# Side-chain swaps in a nanobody against PACRG

The target is the PACRG protein from Clupeocephala.

Target sequence: SCAIQVGGFLQLCGRLLQVDIEKLDYYHYLPLFFDGLCETEHPYEFFARQGIHDMLEHGGSKILPTVPQLIIPIKNALNTRNRQVICTTLKVLQHLVVSGEMVGEALVPYYRQILPILNIFKNINNPS

Starting nanobody, numbered sequentially rather than by an antibody scheme: QVKLEESGGGLVQAGGSLRLSCAASGSTSSILFMGWFRQAPGKEREFVADIVISNGEIYYADSVKGRFTIYRDNYKNTVYLQMNSLKPEDTAVYYCNAMITPYFPRYWGQGTQVTVSS

Folding the sequences together gives this model.
Amino acid sequence: SCAIQVGGFLQLCGRLLQVDIEKLDYYHYLPLFFDGLCETEHPYEFFARQGIHDMLEHGGSKILPTVPQLIIPIKNALNTRNRQVICTTLKVLQHLVVSGEMVGEALVPYYRQILPILNIFKNINNPS
Amino acid sequence: QVKLEESGGGLVQAGGSLRLSCAASGSTSSILFMGWFRQAPGKEREFVADIVISNGEIYYADSVKGRFTIYRDNYKNTVYLQMNSLKPEDTAVYYCNAMITPYFPRYWGQGTQVTVSS
């Protein structure tokens, strides 16, 4: 299911809006935000989407080590069959691939777990 | 601290319209969302609409979509709620609300009564 730790998540979002994002512990916090990909309720949907965007924009070399931990959250989001969640997740994947050196390559071992899901939703529509 | 002052409530016939205003003062640069909740007698306070201050995204509760419109006035730190096609079930005390960074506490106005007669 798509459950977020509300207290910890809100506290983390406050830190992102208040502190230097480059100093965050990406190994622990980026996967936590990715757990929020399946969230549809305001304001938690906004916090998850915006938090991921900001972390990927500013993470630099800290993103690559997190990639193995992001796979389950991505698969869970794609399996929701919710059009909004899937669209957001695909945009996040596009951003993730270009967010740091070698991140795209790091995703290759997990490709078979993700690709069939992506092809199904490519045929349903809402690409890009 | 953020202080919120509402105005614009009143009595109106079903099908009519009202516009609520909410002005924010104090530490307004910390406001993340600004908008409206409502509470009918014996019910829990429920979300109506808000605006993300930084980027202008707007959210509505399903029960008011298409009838209510939220606007902001950037240089006055004021949000408005235009309520059209009002129904008796819209009768409630309407509270202006701001959610603030960090840690996302909510600040509330004192409320303004909206009564829709049938």
């Amino acid at each position: 299911s798509c459950a977020i730790q509300v207290g910890g998540f809100l506290q983390l979002c406050g830190r992102l809006l208040q502190v230097d994002i480059e100093k965050l512990d990406y190994y622990h916090y980026l996967p936590l935000f990715f757990d929020g990909l399946c969230e549809t309720e305001h304001p938690y949907e906004f916090f998850a989407r915006q938090g991921i965007h900001d972390m990927l924009e500013h993470g630099g070399s800290k993103i690559l080590p997190t990639v193995p931990q992001l796979i389950i959250p991505i698969k869970n989001a794609l399996n929701t069959r919710n059009r909004q969640v899937i669209c957001t997740t695909l945009k996040v994947l596009q951003h993730l691939v270009v967010s740091g050196e070698m991140v795209g390559e790091a995703l290759v071992p997990y490709y078979r777990q993700i690709l069939p899901i992506l092809n199904i939703f490519k045929n349903i529509n809402n690409p890009s | 601290q953020v202080k919120l002052e509402e105005s614009g409530g009143g009595l109106v016939q079903a099908g009519g319209s009202l516009r609520l205003s909410c002005a924010a003062s104090g530490s307004t640069s910390s406001i993340l969302f600004m908008g409206w909740f409502r509470q009918a007698p014996g019910k829990e306070r429920e979300f109506v609409a808000d605006i993300v201050i930084s980027n202008g995204e707007i959210y509505y509760a399903d029960s008011v979509k298409g009838r209510f419109t939220i606007y902001r006035d950037n240089y006055k730190n004021t949000v408005y709620l235009q309520m059209n096609s009002l129904k008796p079930e819209d009768t409630a005390v309407y509270y202006c609300n701001a959610m603030i960074t960090p840690y996302f506490p909510r600040y509330w106005g004192q409320g303004t009564q909206v009564t829709v007669s049938s």

All structures and outcomes here are computed predictions, plausible but untested by experiment.

## Trial 1: L32->V, N55->Y, Y59->W, T101->F

With L32->V, N55->Y, Y59->W and T101->F, the binder ranks far worse than the starting design, which remains the baseline. Originally, binder L32 rests on target F47, N55 grazes target F46, and T101 meets target L17. Y59, in CDR2, lies against target H42 and hydrogen-bonds to target R49.

Tryptophan lacks tyrosine's hydroxyl, and the new rings at 55 and 101 may crowd the interface. These are only inferences, since the variant has no reliable modelled pose.

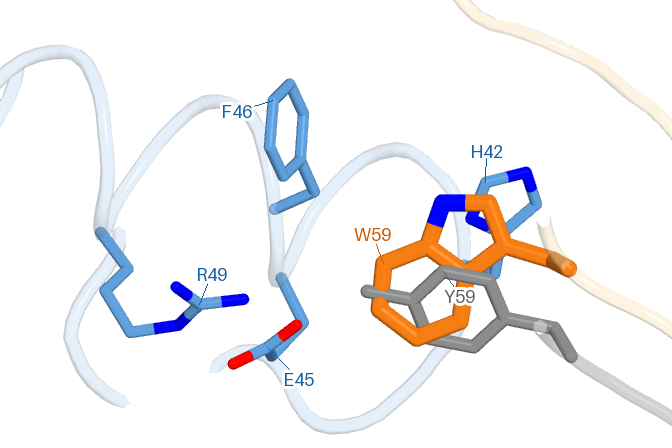
Y59->W, with the old side chain in gray, the new one in orange, and target H42, E45, F46 and R49 in blue. The close-ups each come from a single predicted structure, whose polar contacts are dashed; the text counts only contacts that most of the models share.

## Trial 2: D50->P, T101->N, F104->V

The predicted effect of D50->P, T101->N and F104->V is strongly negative. In the baseline, binder D50 hydrogen-bonds to target H42, while F104 in CDR3 covers a largely nonpolar patch of target L10, C13, G14, L17 and F47. Proline cannot supply that bond, valine has less reach, and asparagine is more polar beside target L17. Any of these could matter, as the new contacts are uncertain.

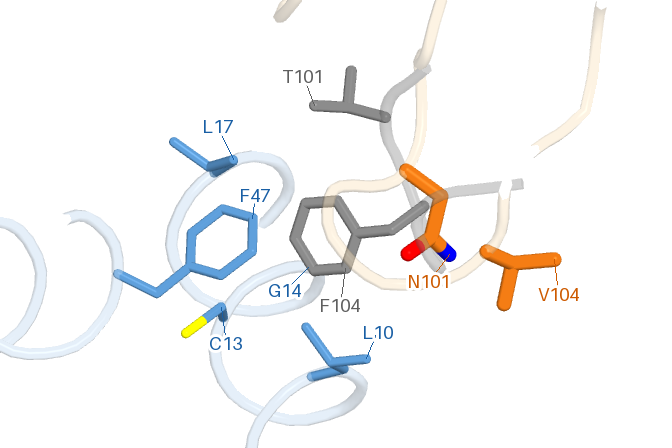
F104->V and T101->N, overlaid on the baseline pose near target L10, C13, G14, L17 and F47.

## Trial 3: L32->V, D50->S, E57->Y, F104->M

Combining L32->V, D50->S, E57->Y and F104->M scores below the baseline. CDR2 gives up two acids: D50, the partner of target H42, and E57, which forms a salt bridge with target R49. The other swaps reshape side chains that touch target F47. Lost charge pairing is a plausible cause, but the variant cannot be placed with confidence.

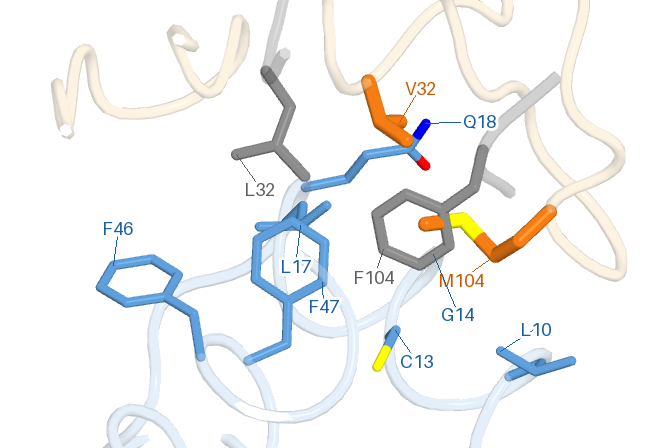
F104->M and L32->V, with target residues including L10, L17, F46 and F47.

## Trial 4: F33->L

F33->L alone is predicted to make the binder bind more weakly. In CDR1, F33 nestles against target H42, P43, F46 and F47. Leucine is also hydrophobic, so the result suggests that this ring-rich site prefers a broad, flat side chain. Where the leucine would settle is unresolved.

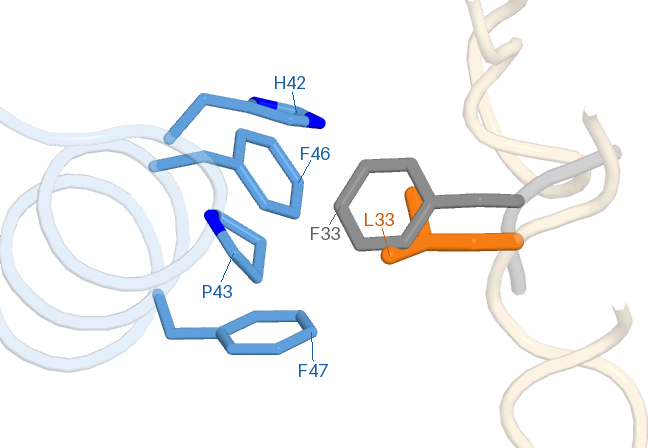
F33->L among target H42, P43, F46 and F47.

## Trial 5: F33->W, Y59->R, Y103->I, F104->Y

A variant carrying F33->W, Y59->R, Y103->I and F104->Y scores far below the baseline. No dependable pose emerges, but the old contacts offer possible reasons. Tryptophan may overfill the site of binder F33, arginine brings a like charge toward target R49, and tyrosine adds a hydroxyl at the nonpolar patch. Binder Y103 only brushes target Q11, G14 and Q18 before its swap.

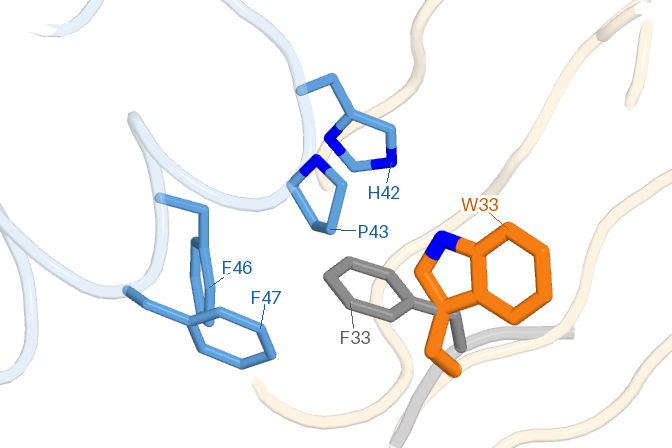
F33->W, overlaid on the baseline pose with target H42, P43, F46 and F47.

## Trial 6: T101->L

The single CDR3 swap T101->L ranks worse. Since binder T101 touches target L17, leucine might seem a natural hydrophobic partner. Perhaps it is too long, or threonine helps shape the loop. The variant's placement is uncertain, and the contacts do not explain the result.

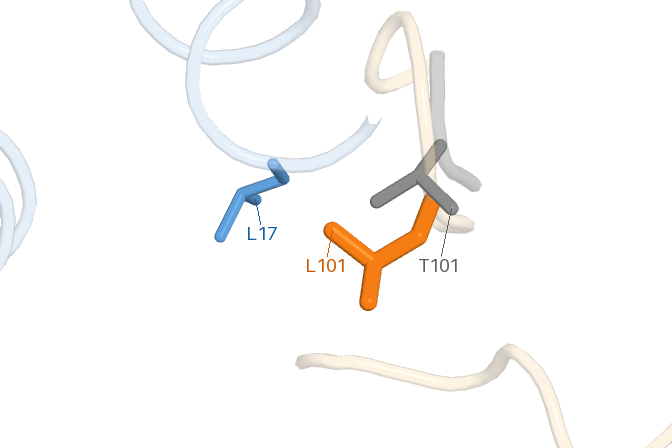
T101->L beside target L17.

## Trial 7: N55->Y, Y59->G, Y103->H

With N55->Y, Y59->G and Y103->H, the nanobody is predicted to bind much more weakly. Binder N55 and Y103 make only glancing contacts in the baseline. Glycine at 59, however, removes both the ring against target H42 and the hydrogen bond to target R49. That makes it a natural suspect, although the swap is not isolated and there is no trustworthy pose.

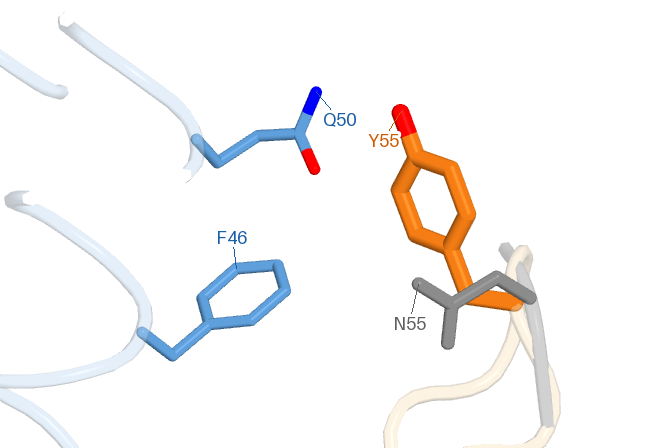
N55->Y, overlaid on the baseline pose near target F46 and Q50.

## Trial 8: V52->I, P102->T, Y103->R

Together, V52->I, P102->T and Y103->R have a large negative predicted effect. Binder V52 sits against target F46, and P102 against target Q18. Isoleucine adds bulk at the first contact, while losing proline may loosen CDR3 just as arginine adds charge to it. Without a clear pose, these possibilities stay open.

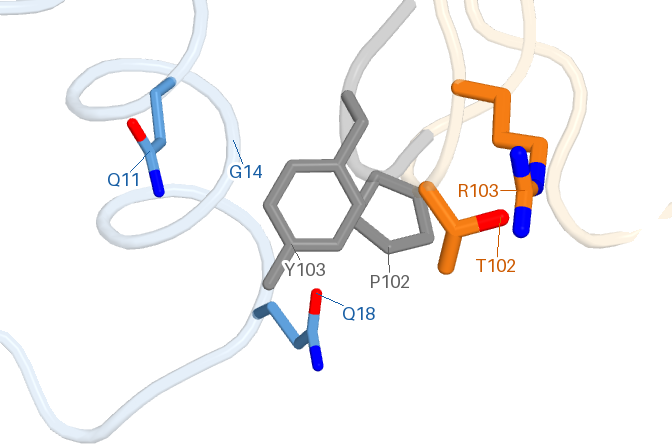
Y103->R and P102->T, overlaid on the baseline pose near target Q11, G14 and Q18.

## Trial 9: F33->L, V52->R, E57->A, P102->T

The set F33->L, V52->R, E57->A and P102->T ranks worse, so the starting design is still the baseline. F33->L is already unfavorable alone. Here the binder also loses the acid that pairs with target R49, gains a long charged side chain near target F46, and gives up the proline beside target Q18. The new arrangement is too uncertain to apportion the cost.

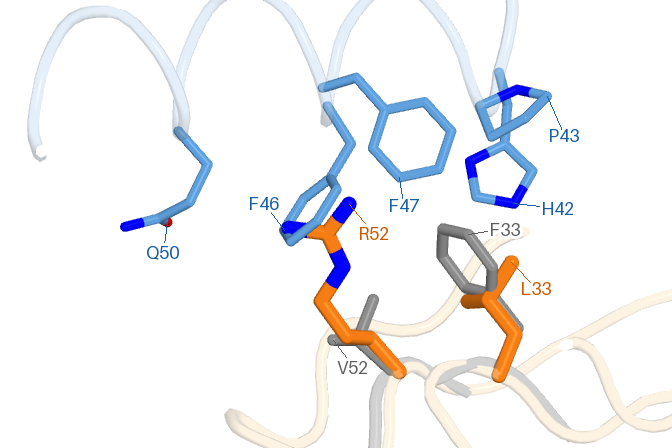
F33->L and V52->R, overlaid on the baseline pose with target H42, P43, F46, F47 and Q50.

## Trial 10: M34->L

M34->L scores above the baseline and is carried forward. Neither methionine nor leucine at this CDR1 position keeps a steady contact with the target, so direct contact does not explain the gain. This position usually faces a nanobody's core, where leucine might better support the loop that presents binder F33.

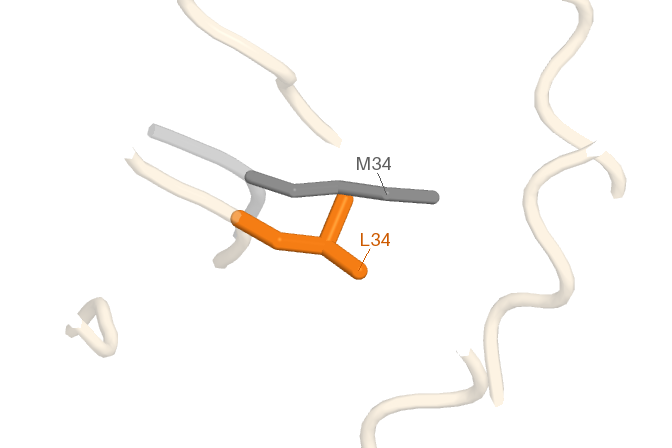
M34->L, with no target residue near enough to draw.

## Trial 11: V52->A, S54->I, Y103->D, F104->G

Adding V52->A, S54->I, Y103->D and F104->G gives a design that ranks better and becomes the baseline. CDR3 now meets the target differently. G104 makes no lasting contact, and binder P102 leaves target Q18 to cover the patch F104 vacates: target L10, C13, G14, L17 and F47. Binder Y103, hydrogen-bonded to target Q18 in the previous baseline, gives way to D103 against target L10 and Q11. Binder T101 loses its contact with target L17, while binder L32 gains one.

In CDR2, A52 still touches target F46, I54 skims it, and E57 now leans on it. Binder N55 gains a hydrogen bond to target Q50. Smaller side chains may let the loops settle into a better fit, but no single swap can take the credit.

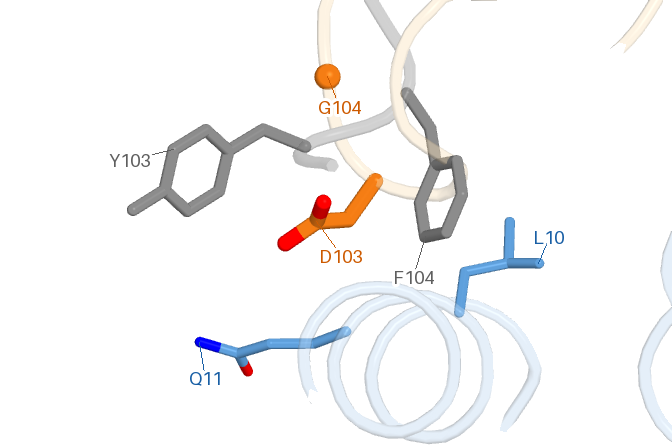
F104->G and Y103->D near target L10 and Q11, with the old binder overlaid on the new pose.

## Trial 12: F33->W, I54->M, N55->I, P102->Y

The design with F33->W, I54->M, N55->I and P102->Y scores far below the new baseline. Isoleucine cannot reproduce the side-chain hydrogen bonding of binder N55, the partner of target Q50. Larger rings at 33 and 102 may not fit around target F47, whereas position 54 has little contact to lose. The model finds no convincing pose to confirm this reading.

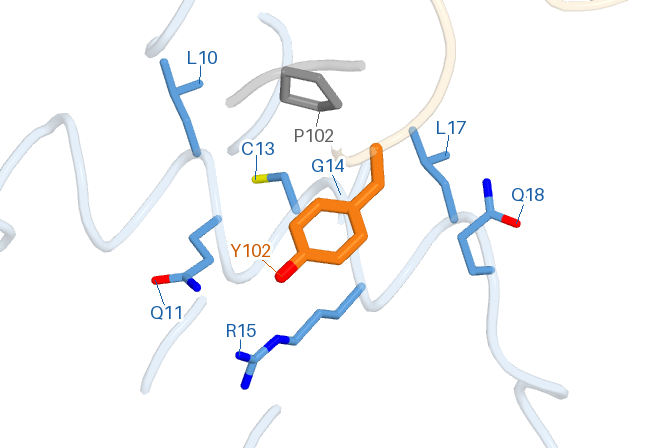
P102->Y, overlaid on the baseline pose with target residues including L10, C13, G14 and L17.

## Trial 13: F33->I, N55->G, P102->H

For F33->I, N55->G and P102->H, the predicted effect is sharply negative. The binder loses its ring between target H42, F46 and F47, along with the amide near target Q50. Polar histidine also replaces the compact proline on the nonpolar patch. Each change could hurt, though the resulting contacts cannot be assigned.

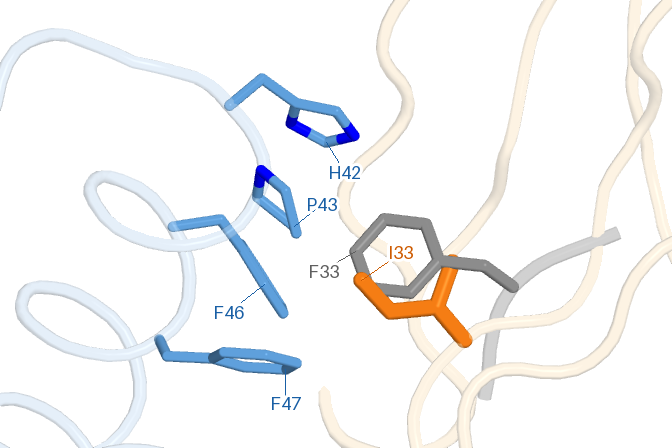
F33->I beside target H42, P43, F46 and F47.

## Trial 14: F33->Y, I54->F, Y59->V

After F33->Y, I54->F and Y59->V, the binder is predicted to bind far more weakly. Binder Y59 now lies against target H42 and F46 while bonding to target R49, a combination that short, nonpolar valine is unlikely to match. The hydroxyl at 33 and the ring at 54 may also crowd target F46, but the pose is unreliable.

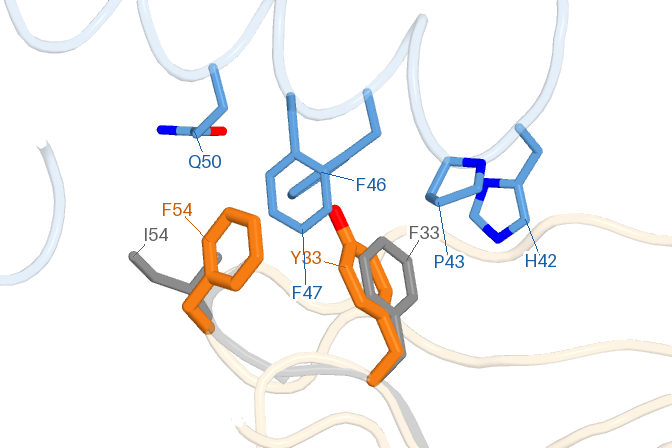
F33->Y and I54->F, overlaid on the baseline pose with target H42, P43, F46, F47 and Q50.

## Trial 15: L32->I, D50->E, M99->L

The predicted effect of L32->I, D50->E and M99->L is positive, and all three enter the baseline. Binder I32 and L99 keep hydrophobic contact with target F47, although I32 no longer reaches target L17. The longer E50 retains the hydrogen bond to target H42 without the close packing of D50.

The binder's own framework F47 also parts from target H42, and binder E57 from target F46. The gain may reflect a better fit of similar chemistry, since no added contact accounts for it.

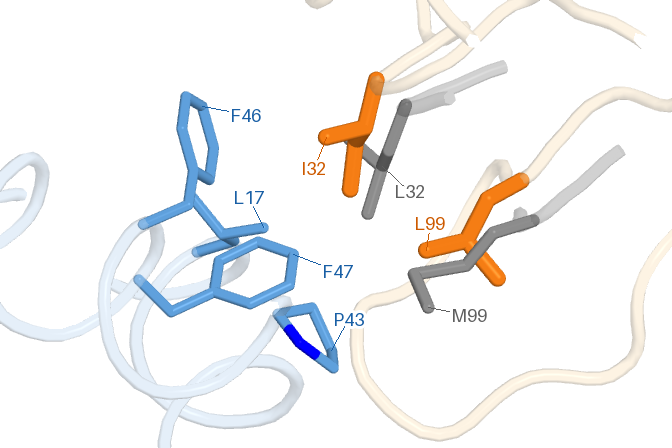
L32->I and M99->L near target L17, P43, F46 and F47.

## Trial 16: F33->L, Y59->F, L99->F, P102->G

With F33->L, Y59->F, L99->F and P102->G, the design ranks far worse, and the baseline stands. Binder L33 keeps the same target neighbors as F33, F99 adds target L10, and framework F47 regains target H42. However, F59 has no hydroxyl and loses the bond to target R49. G102 leaves the nonpolar patch for a backbone hydrogen bond to target Q18, and D103 loses target L10 and Q11. These losses probably outweigh the new contacts, and F33->L may carry its own cost, as it does alone.

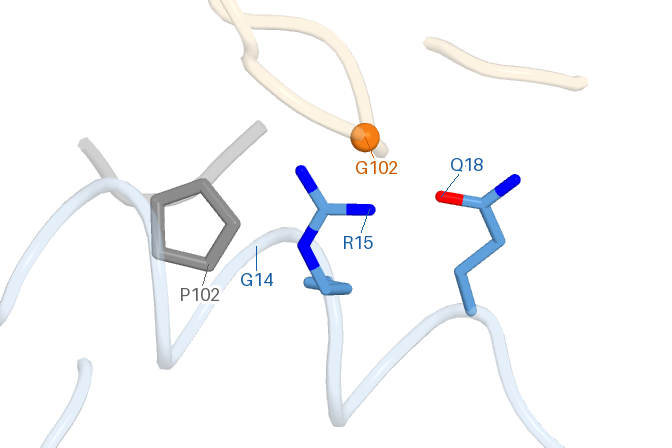
P102->G near target G14, R15 and Q18, with the old binder overlaid on the new pose.

## What this target wants from a binder

The best design comes from trial 15 and ranks far better than the start, with a moderately confident predicted interface. It carries L32->I, M34->L, D50->E, V52->A, S54->I, M99->L, Y103->D and F104->G.

Final sequence: QVKLEESGGGLVQAGGSLRLSCAASGSTSSIIFLGWFRQAPGKEREFVAEIAIINGEIYYADSVKGRFTIYRDNYKNTVYLQMNSLKPEDTAVYYCNALITPDGPRYWGQGTQVTVSS

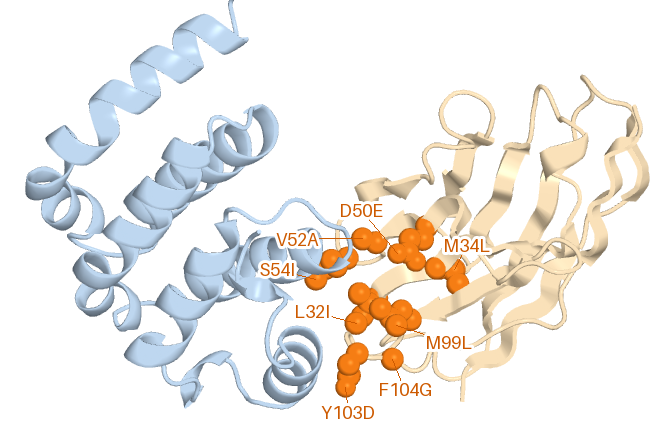
The final complex, with the target in pale blue, the binder in pale orange and the side chains that differ from the start as orange spheres.

The predictions favor phenylalanine at binder position 33, against target H42, F46 and F47. Aliphatic side chains support it: I32 and L99 on target F47, and the small A52 on target F46. They also favor a hydrophobic cover for target L10, C13, G14 and L17. F104 provides it at first and P102 later, with D103 alongside, so covering the patch seems to matter more than which position does so.

Around this core, the favored design has polar partners in CDR2: an acid at 50 for target H42, an amide at 55 for target Q50, and E57 with Y59 for target R49. Away from the contacts, leucine is preferred to methionine at binder position 34.

The clearest swaps to avoid are F33->L and T101->L, each unfavorable alone in the starting design. Every variant that replaces binder F33, N55, E57, Y59 or P102 also ranks worse, though mostly in combinations that leave individual effects uncertain. The predictions therefore favor keeping those residues and being cautious about extra bulk around them.